# Mutating a nanobody against a DUF309 protein

The starting design was a 113-residue nanobody with no reliably predicted position on its target, a DUF309 domain-containing protein from Arcobacteraceae. Every structure and binding effect described here was computed, and none was measured.

The target sequence: MDINLQLEEIILLLDQNKFVESHDIFEELWRKYKNNESTRKESFILKAFVNGSVSIELYKMQRFEHCSNVWNTYKKYEYLIDEIDSLNKKNYQKIKEIIYEKREKTIK

The starting nanobody: DVQLVESGGGLVQPGGSLRLSCAASESLSNINGMAWYRQGPGEQRELVAVIYNDRRTTYADSVKGRFTISRDNAKNMVYLLMSNLRPEDTAVYYCNRGRSGPWGQGTQVTVSS

Predicted structure:
Amino acid sequence: MDINLQLEEIILLLDQNKFVESHDIFEELWRKYKNNESTRKESFILKAFVNGSVSIELYKMQRFEHCSNVWNTYKKYEYLIDEIDSLNKKNYQKIKEIIYEKREKTIK
Amino acid sequence: DVQLVESGGGLVQPGGSLRLSCAASESLSNINGMAWYRQGPGEQRELVAVIYNDRRTTYADSVKGRFTISRDNAKNMVYLLMSNLRPEDTAVYYCNRGRSGPWGQGTQVTVSS
């Protein structure tokens, strides 16, 4: 099951700081992946990206404790990106880079 | 907001070719990703192709090998070259920065024998 085109759409939205719209797509993809044994591991990556995106919005809202909690959840599953054997891996790595870039710009 | 105006659509026979153009109101150099979408009769709008400033491209499986997206940042233009057109390619085509922001009127492509 290849979701690369949908991941490219998420990248377009994240580049524009459209974290709510990207959240909705991540959730949709997570729901598709969580119920299949062969994609369940990647579903944890997709859910982690939801948390990473949410952490940025929480920081903007000055909800710093909640921001830290969801960021810790993102970090818990981030390592799976390096472990999976998936056609989606390059896009997961790109999304990770964008989340760090956007978080750094928001925090500073 | 960037304003985007699509053009170049028309009526074409199966197997034919068309080039769609998208004129942007602001410099494309400041916009990392641009995309073409299409919406057929009674269908949801679907992503067709994406191009980034580094010229990496991705295509929907249904158009891979037949469509080519390109961008000319100096002219503030994005193009979609469509070859070997099929009746199922009939749709209104839109360019956008993703699924967000305002949509233009699009340009109609009709593939009919």
């Amino acid at each position: 099951m290849d979701i690369n085109l949908q991941l490219e759409e998420i990248i377009l939205l994240l580049d524009q700081n459209k974290f709510v719209e990207s959240h909705d797509i991540f959730e949709e993809l997570w729901r598709k992946y969580k119920n299949n044994e062969s994609t369940r591991k990647e579903s944890f990556i997709l859910k982690a990206f939801v948390n990473g995106s949410v952490s940025i919005e929480l920081y903007k809202m000055q909800r710093f404790e909640h921001c830290s909690n969801v960021w810790n959840t993102y970090k818990k599953y981030e390592y799976l990106i390096d472990e999976i054997d998936s056609l989606n891996k390059k896009n997961y790595q790109k999304i990770k880079e964008i989340i760090y870039e956007k978080r750094e710009k928001t925090i500073k | 907001d960037v304003q985007l105006v699509e053009s170049g659509g028309g009526l074409v026979q199966p197997g034919g070719s068309l080039r769609l153009s998208c004129a942007a109101s602001e410099s494309l150099s400041n916009i990392n990703g641009m995309a073409w979408y299409r919406q057929g009769p009674g269908e949801q709008r679907e992503l067709v192709a994406v191009i980034y400033n580094d010229r990496r491209t991705t295509y929907a499986d249904s158009v891979k090998g037949r469509f080519t997206i390109s961008r000319d940042n100096a002219k503030n233009m994005v193009y979609l070259l469509m070859s070997n057109l099929r009746p199922e390619d009939t749709a209104v085509y839109y360019c956008n920065r993703g699924r967000s922001g305002p949509w233009g009127q699009g340009t109609q492509v009709t593939v009919s024998s």

Residues are numbered sequentially along each chain, not by an antibody scheme. Each trial mutated the best nanobody so far, the parent sequence, and was compared with it.

Trial 1. A35→E/V50→T/R99→N ranked lower than the starting design. These mutations put an acid in CDR1, added a hydroxyl to CDR2 and took a positive charge from CDR3. Neither design could be placed reliably, so no contacts explained the difference.

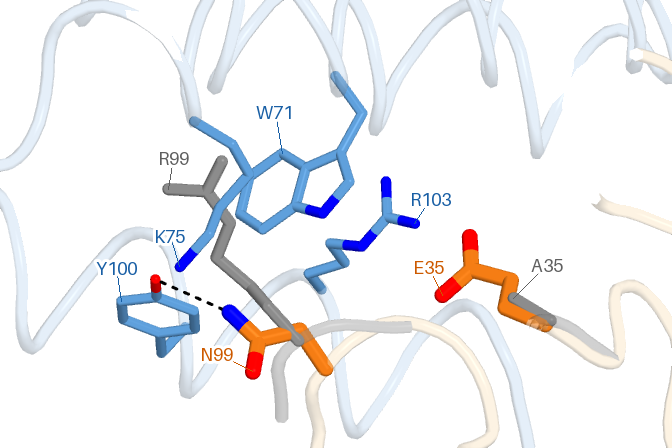
R99→N and A35→E are overlaid near target W71, K75, Y100 and R103, with old side chains gray, new ones orange and target residues blue. Throughout, dashed lines are the polar contacts of just the one model drawn; the description keeps to bonds found in a majority of the models.

Trial 2. With R56→Y/T58→V/S100→G, predicted affinity fell. CDR2 traded a charge for an aromatic ring and a hydroxyl for a methyl group, while CDR3 gained a flexible glycine. The nanobody's position remained uncertain.

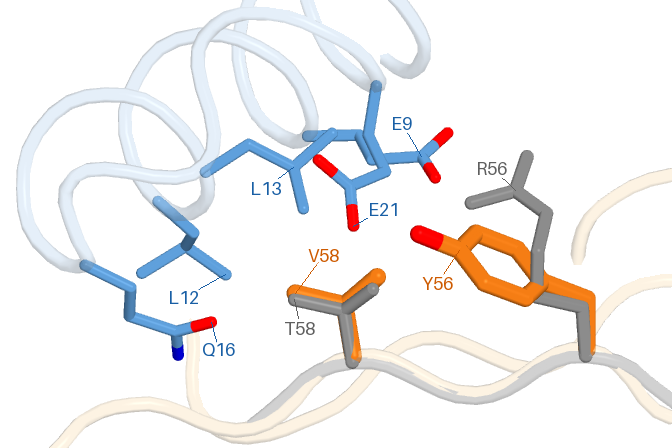
T58→V and R56→Y are overlaid near target E9, L12, L13, Q16 and E21.

Trial 3. G33→L/V50→R/R56→T was predicted to impair binding. It added bulk to CDR1 and in effect moved an arginine within CDR2, without producing a dependable interface.

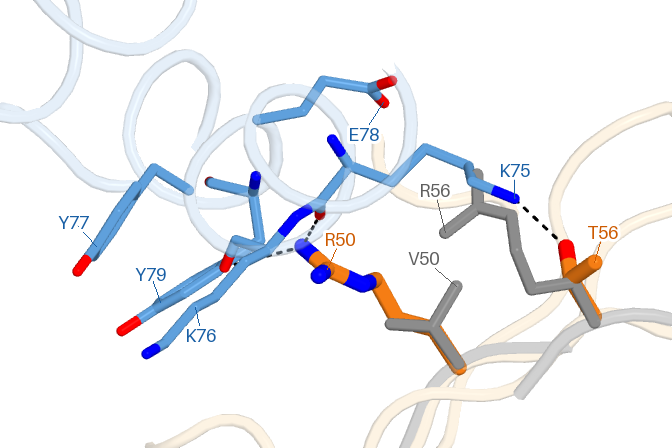
An overlay shows V50→R and R56→T with target K75 through Y79.

Trial 4. Predicted affinity was lower for R97→L/G98→K/R99→F. Two CDR3 arginines became hydrophobic, and the glycine between them became positively charged. With no trustworthy placement, the cause was unclear.

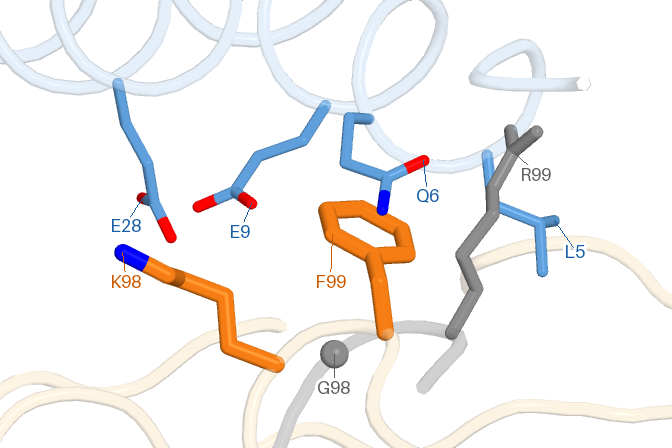
R99→F and G98→K are overlaid near target L5, Q6, E9 and E28.

Trial 5. G33→W/V50→Y/G98→K was expected to reduce affinity. Large aromatic rings in CDR1 and CDR2, together with a lysine in CDR3, did not settle the nanobody on a site. The starting design remained the parent sequence.

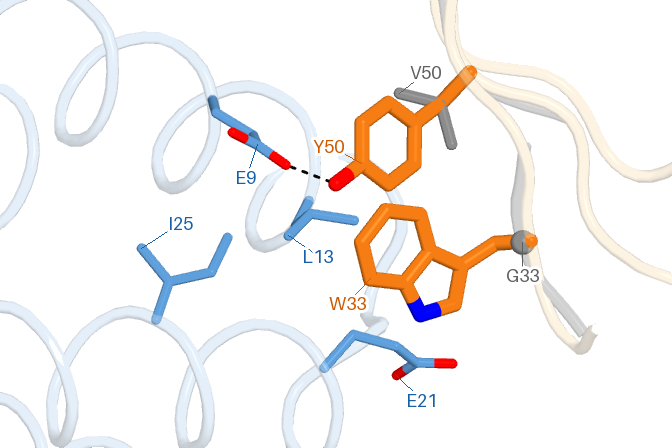
An overlay shows V50→Y and G33→W with target E9, L13, E21 and I25.

Trial 6. G101→S was predicted to improve binding and was carried forward. An interface could now be made out: binder Y52 and T58 hydrogen-bonded to target E8, and binder S100 rested against target K18. The new CDR3 serine itself made no consistent contact with the target. Serine restricts a backbone more than glycine does, so it may have acted through the shape of this version of the loop.

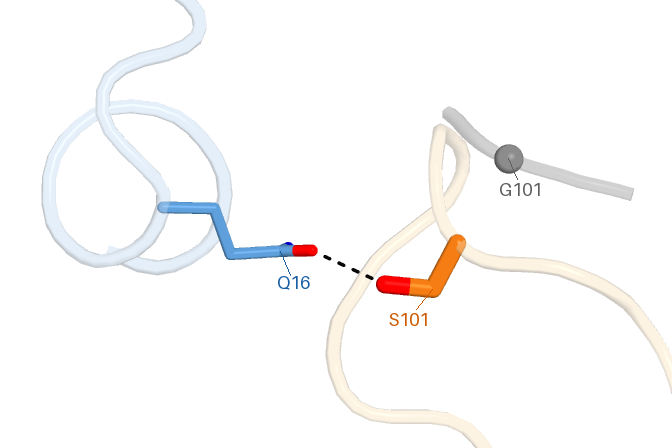
G101→S is shown with target Q16.

Trial 7. With L28→I/Y52→S/S100→A, predicted affinity rose sharply, and this became the parent sequence. Binder position 28, in CDR1, had no lasting target contact before or after. In CDR2, Y52 had hydrogen-bonded to target E8 and lain against E8 and I11, and the serine gave all of that up. In CDR3, A100 kept the contact with target K18 and added E21.

Elsewhere, binder N32 now met target D15, binder V50 met target E8, and binder T58 exchanged its hydrogen bond to E8 for packing against target N4. Removing the bulky tyrosine may have let its neighbors sit better on the helix, but no mutation was tested alone.

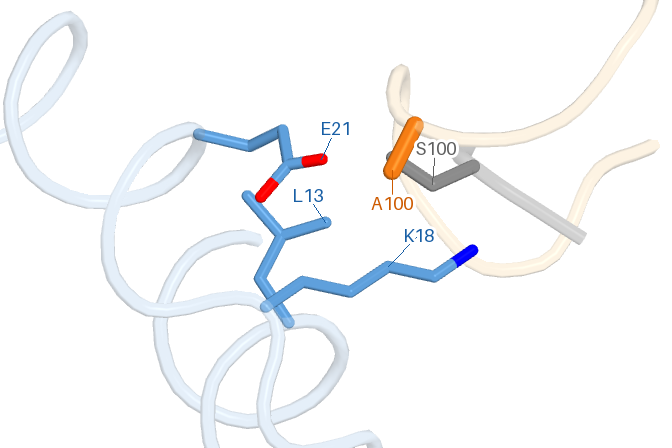
S100→A is shown with target L13, K18 and E21.

Trial 8. A100→Y/S101→G ranked higher and became the parent sequence. Where the alanine had touched target K18 and E21, the tyrosine lay against L13 and E21. Restoring glycine at 101 removed a hydrogen bond that the serine had by then formed with target K18. An aromatic ring covering a leucine was a plausible source of the gain, though renewed loop flexibility could also have contributed.

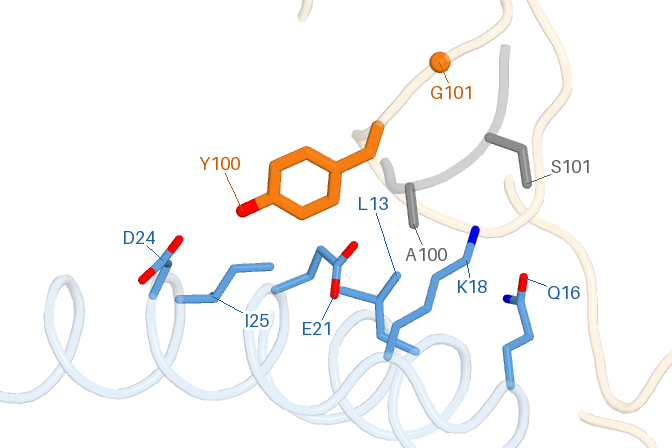
A100→Y and S101→G appear with target L13, Q16, K18, E21, D24 and I25.

Trial 9. R99→Y alone lowered predicted affinity. This CDR3 arginine had formed salt bridges with target E9 and E28, packed against E9 and I25, and hydrogen-bonded to E9 through its own backbone. With tyrosine, the nanobody sat differently, and the residue made only a backbone hydrogen bond to target E8. A neutral ring apparently could not replace a long, positive side chain between two acids.

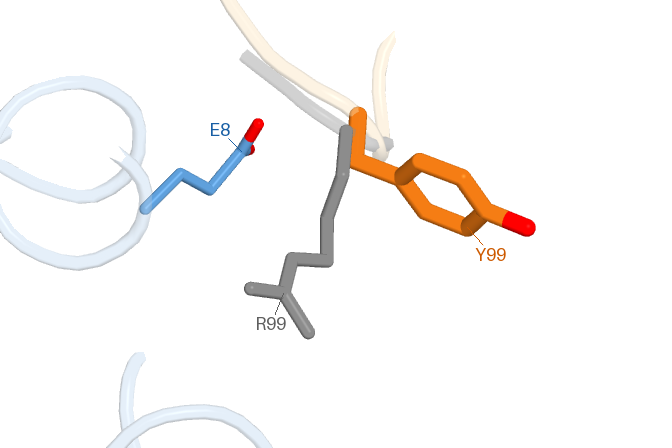
R99→Y is overlaid beside target E8.

Trial 10. N32→R/V50→R/R56→T ranked far lower, and the nanobody could no longer be placed reliably. In the parent sequence, N32 had touched target D15, V50 had nestled against target E8 and L12, and R56 had formed a salt bridge with E8. Crowding at the valine's site or loss of the salt bridge might have been responsible, but the effects could not be separated.

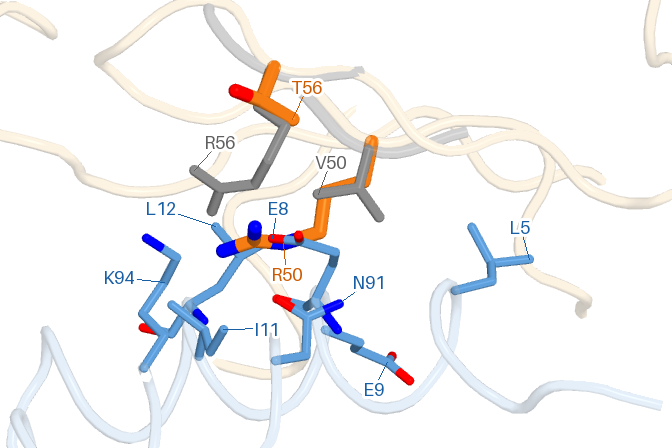
An overlay shows V50→R and R56→T with target L5, E8, E9, I11, L12, N91 and K94.

Trial 11. With G33→L, predicted affinity fell steeply. The CDR1 glycine had only grazed target L12, yet replacing it left no dependable binding position. That slight contact may have marked a spot with no room for a side chain, or the loop may have needed a backbone shape that glycine allows.

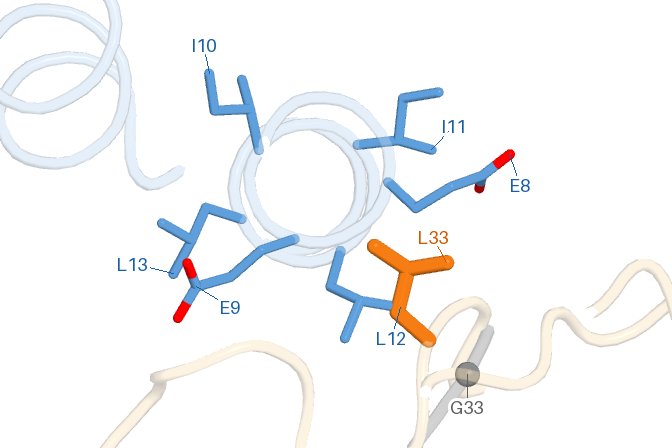
G33→L is overlaid beside target E8 through L13.

Trial 12. G33→M/T58→L/R97→N was expected to reduce affinity greatly. Binder T58 had rested on target N4 and L5, while binder R97 had lain against target Q16 and hydrogen-bonded to it through the arginine's backbone. The variant had no reliable interface to compare. Given trial 11, losing G33 might have been enough, so the cost of the other mutations was unknown.

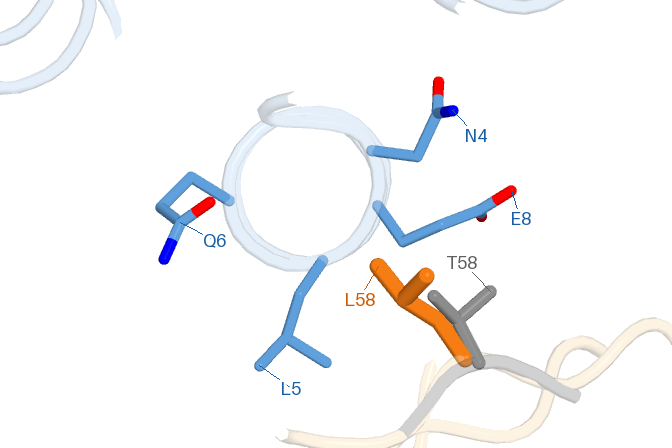
An overlay shows T58→L with target N4, L5, Q6 and E8.

Trial 13. M34→A/Y100→K left predicted affinity about the same, and the parent sequence was kept. Binder position 34 only brushed target L12 with either side chain. K100 lost the tyrosine's contact with target L13 but stayed against E21, adding a hydrogen bond from its own backbone.

Elsewhere, binder D1 gained a salt bridge to target K18, binder V50 a contact with target E9, and binder N53 a hydrogen bond to target D15. Binder N32 left D15, and binder R99 lost its backbone bond to E9. These gains and losses may have roughly cancelled.

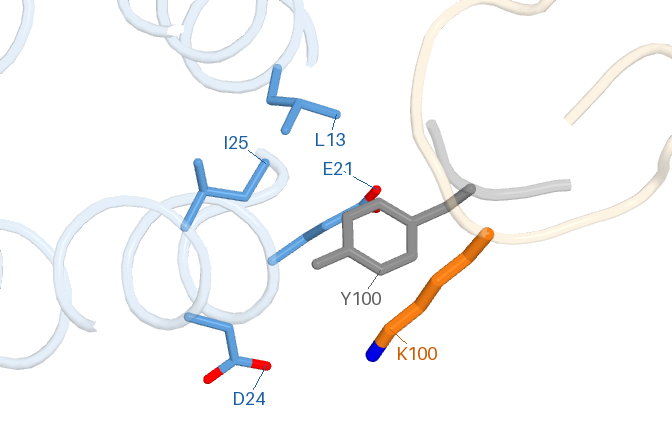
Y100→K is shown with target L13, E21, D24 and I25.

Trial 14. R56→D/Y100→H was predicted to impair binding. R56 had paired with target E8 while lying against the like-charged target K94. Aspartate reversed this, pairing with K94 and sitting close to the like-charged E8. H100 remained against target E21 and hydrogen-bonded to that residue's backbone and to target D24, but lost L13. The E8 salt bridge or the hydrophobic contact may have been worth more than its replacements.

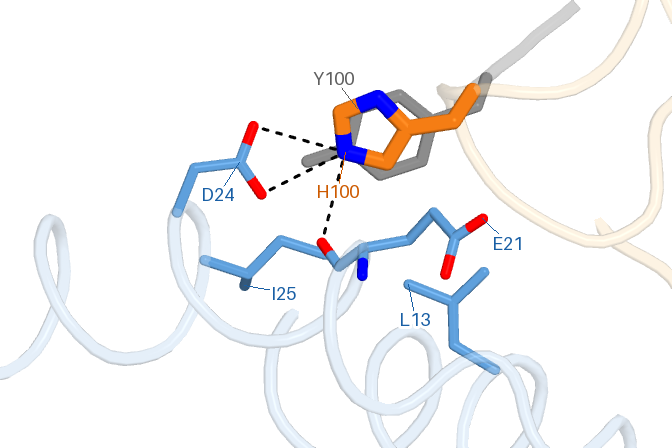
Y100→H is shown with target L13, E21, D24 and I25.

Trial 15. R97→K ranked about level with the parent sequence and was not adopted. Lysine preserved both the packing and the backbone hydrogen bond with target Q16, and binder V50 picked up a contact with target L5. A backbone bond does not require arginine's tip, which probably explained why another long, positive side chain served as well.

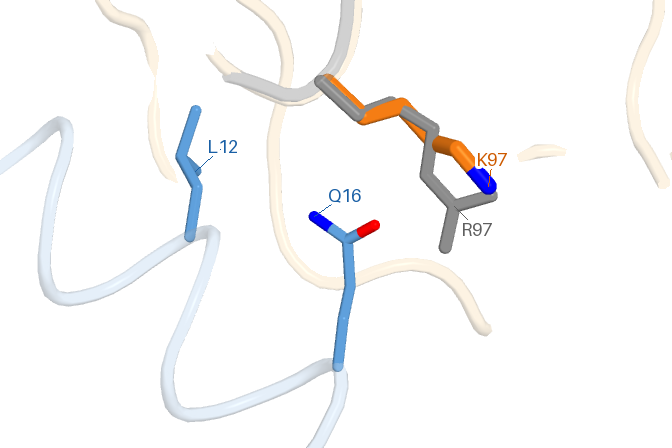
R97→K appears with target L12 and Q16.

Trial 16. Predicted affinity was far lower for R56→G/T58→V/Y100→G, and the placement became uncertain. The glycines removed side chains that had reached target E8 and K94 from CDR2, and target L13 and E21 from CDR3. Valine kept threonine's shape but dropped its hydroxyl at the position facing target N4 and L5. Stripping and loosening two loops at once was a likely cause.

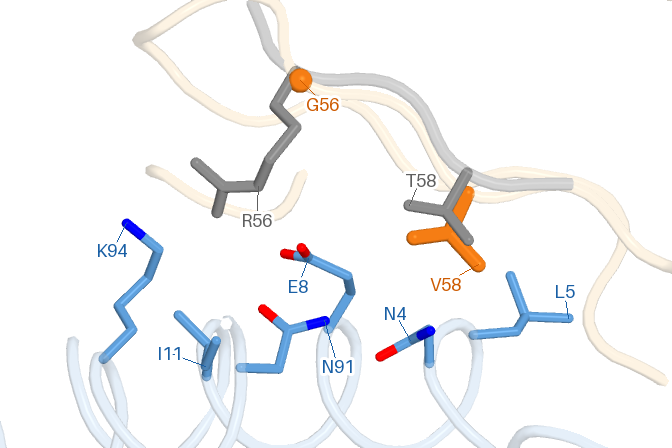
T58→V and R56→G are overlaid near target N4, L5, E8, I11, N91 and K94.

Trial 17. G33→S ranked far lower. Whereas glycine had lightly touched target L12, serine lay against target L5 and hydrogen-bonded to target Q6, with the nanobody sitting differently. Even a small side chain seemed incompatible with the parent sequence's fit, whether through crowding or backbone shape.

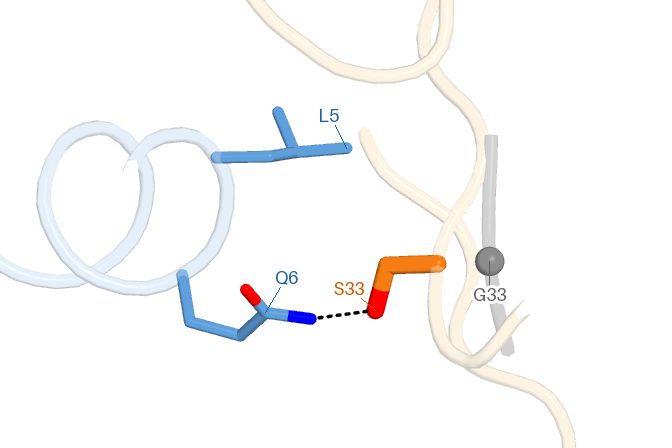
An overlay shows G33→S with target L5 and Q6.

The best design overall came from trial 8. It differed from the start by L28→I/Y52→S/S100→Y, since position 101 had returned to glycine. It ranked far higher than the starting design, and its interface was predicted with confidence.

The final sequence: DVQLVESGGGLVQPGGSLRLSCAASESISNINGMAWYRQGPGEQRELVAVISNDRRTTYADSVKGRFTISRDNAKNMVYLLMSNLRPEDTAVYYCNRGRYGPWGQGTQVTVSS

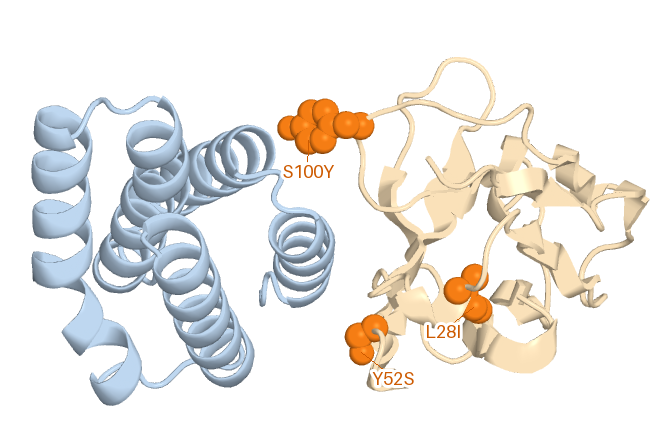
The final complex has the target in pale blue and the binder in pale orange, with side chains that differ from the start as orange spheres.

What did this target want from a binder? The predictions favored covering its helical face from N4 to Q16 and reaching across to E21, I25 and E28. The clearest preferences were glycine at binder position 33, beside target L12, and arginine at 99, between target E9 and E28. Position 97 accepted arginine or lysine against target Q16.

The evidence elsewhere came from combined mutations and was less direct. The favored binder had a small residue at 52, a compact valine at 50 on target E8 and L12, an arginine at 56 paired with E8, and a threonine at 58 on target N4 and L5. Position 100 suited a large side chain reaching target E21, either tyrosine or, alongside M34→A, lysine. Binder N32 met target D15. Two framework residues, never mutated, completed the surface: Y37 hydrogen-bonded to target E9, and L47 rested on target L5 and E9.

The predictions argued against adding a side chain at binder position 33, exchanging the charge at 99 for an aromatic ring, and combinations that put arginine at 50 or removed it from 56.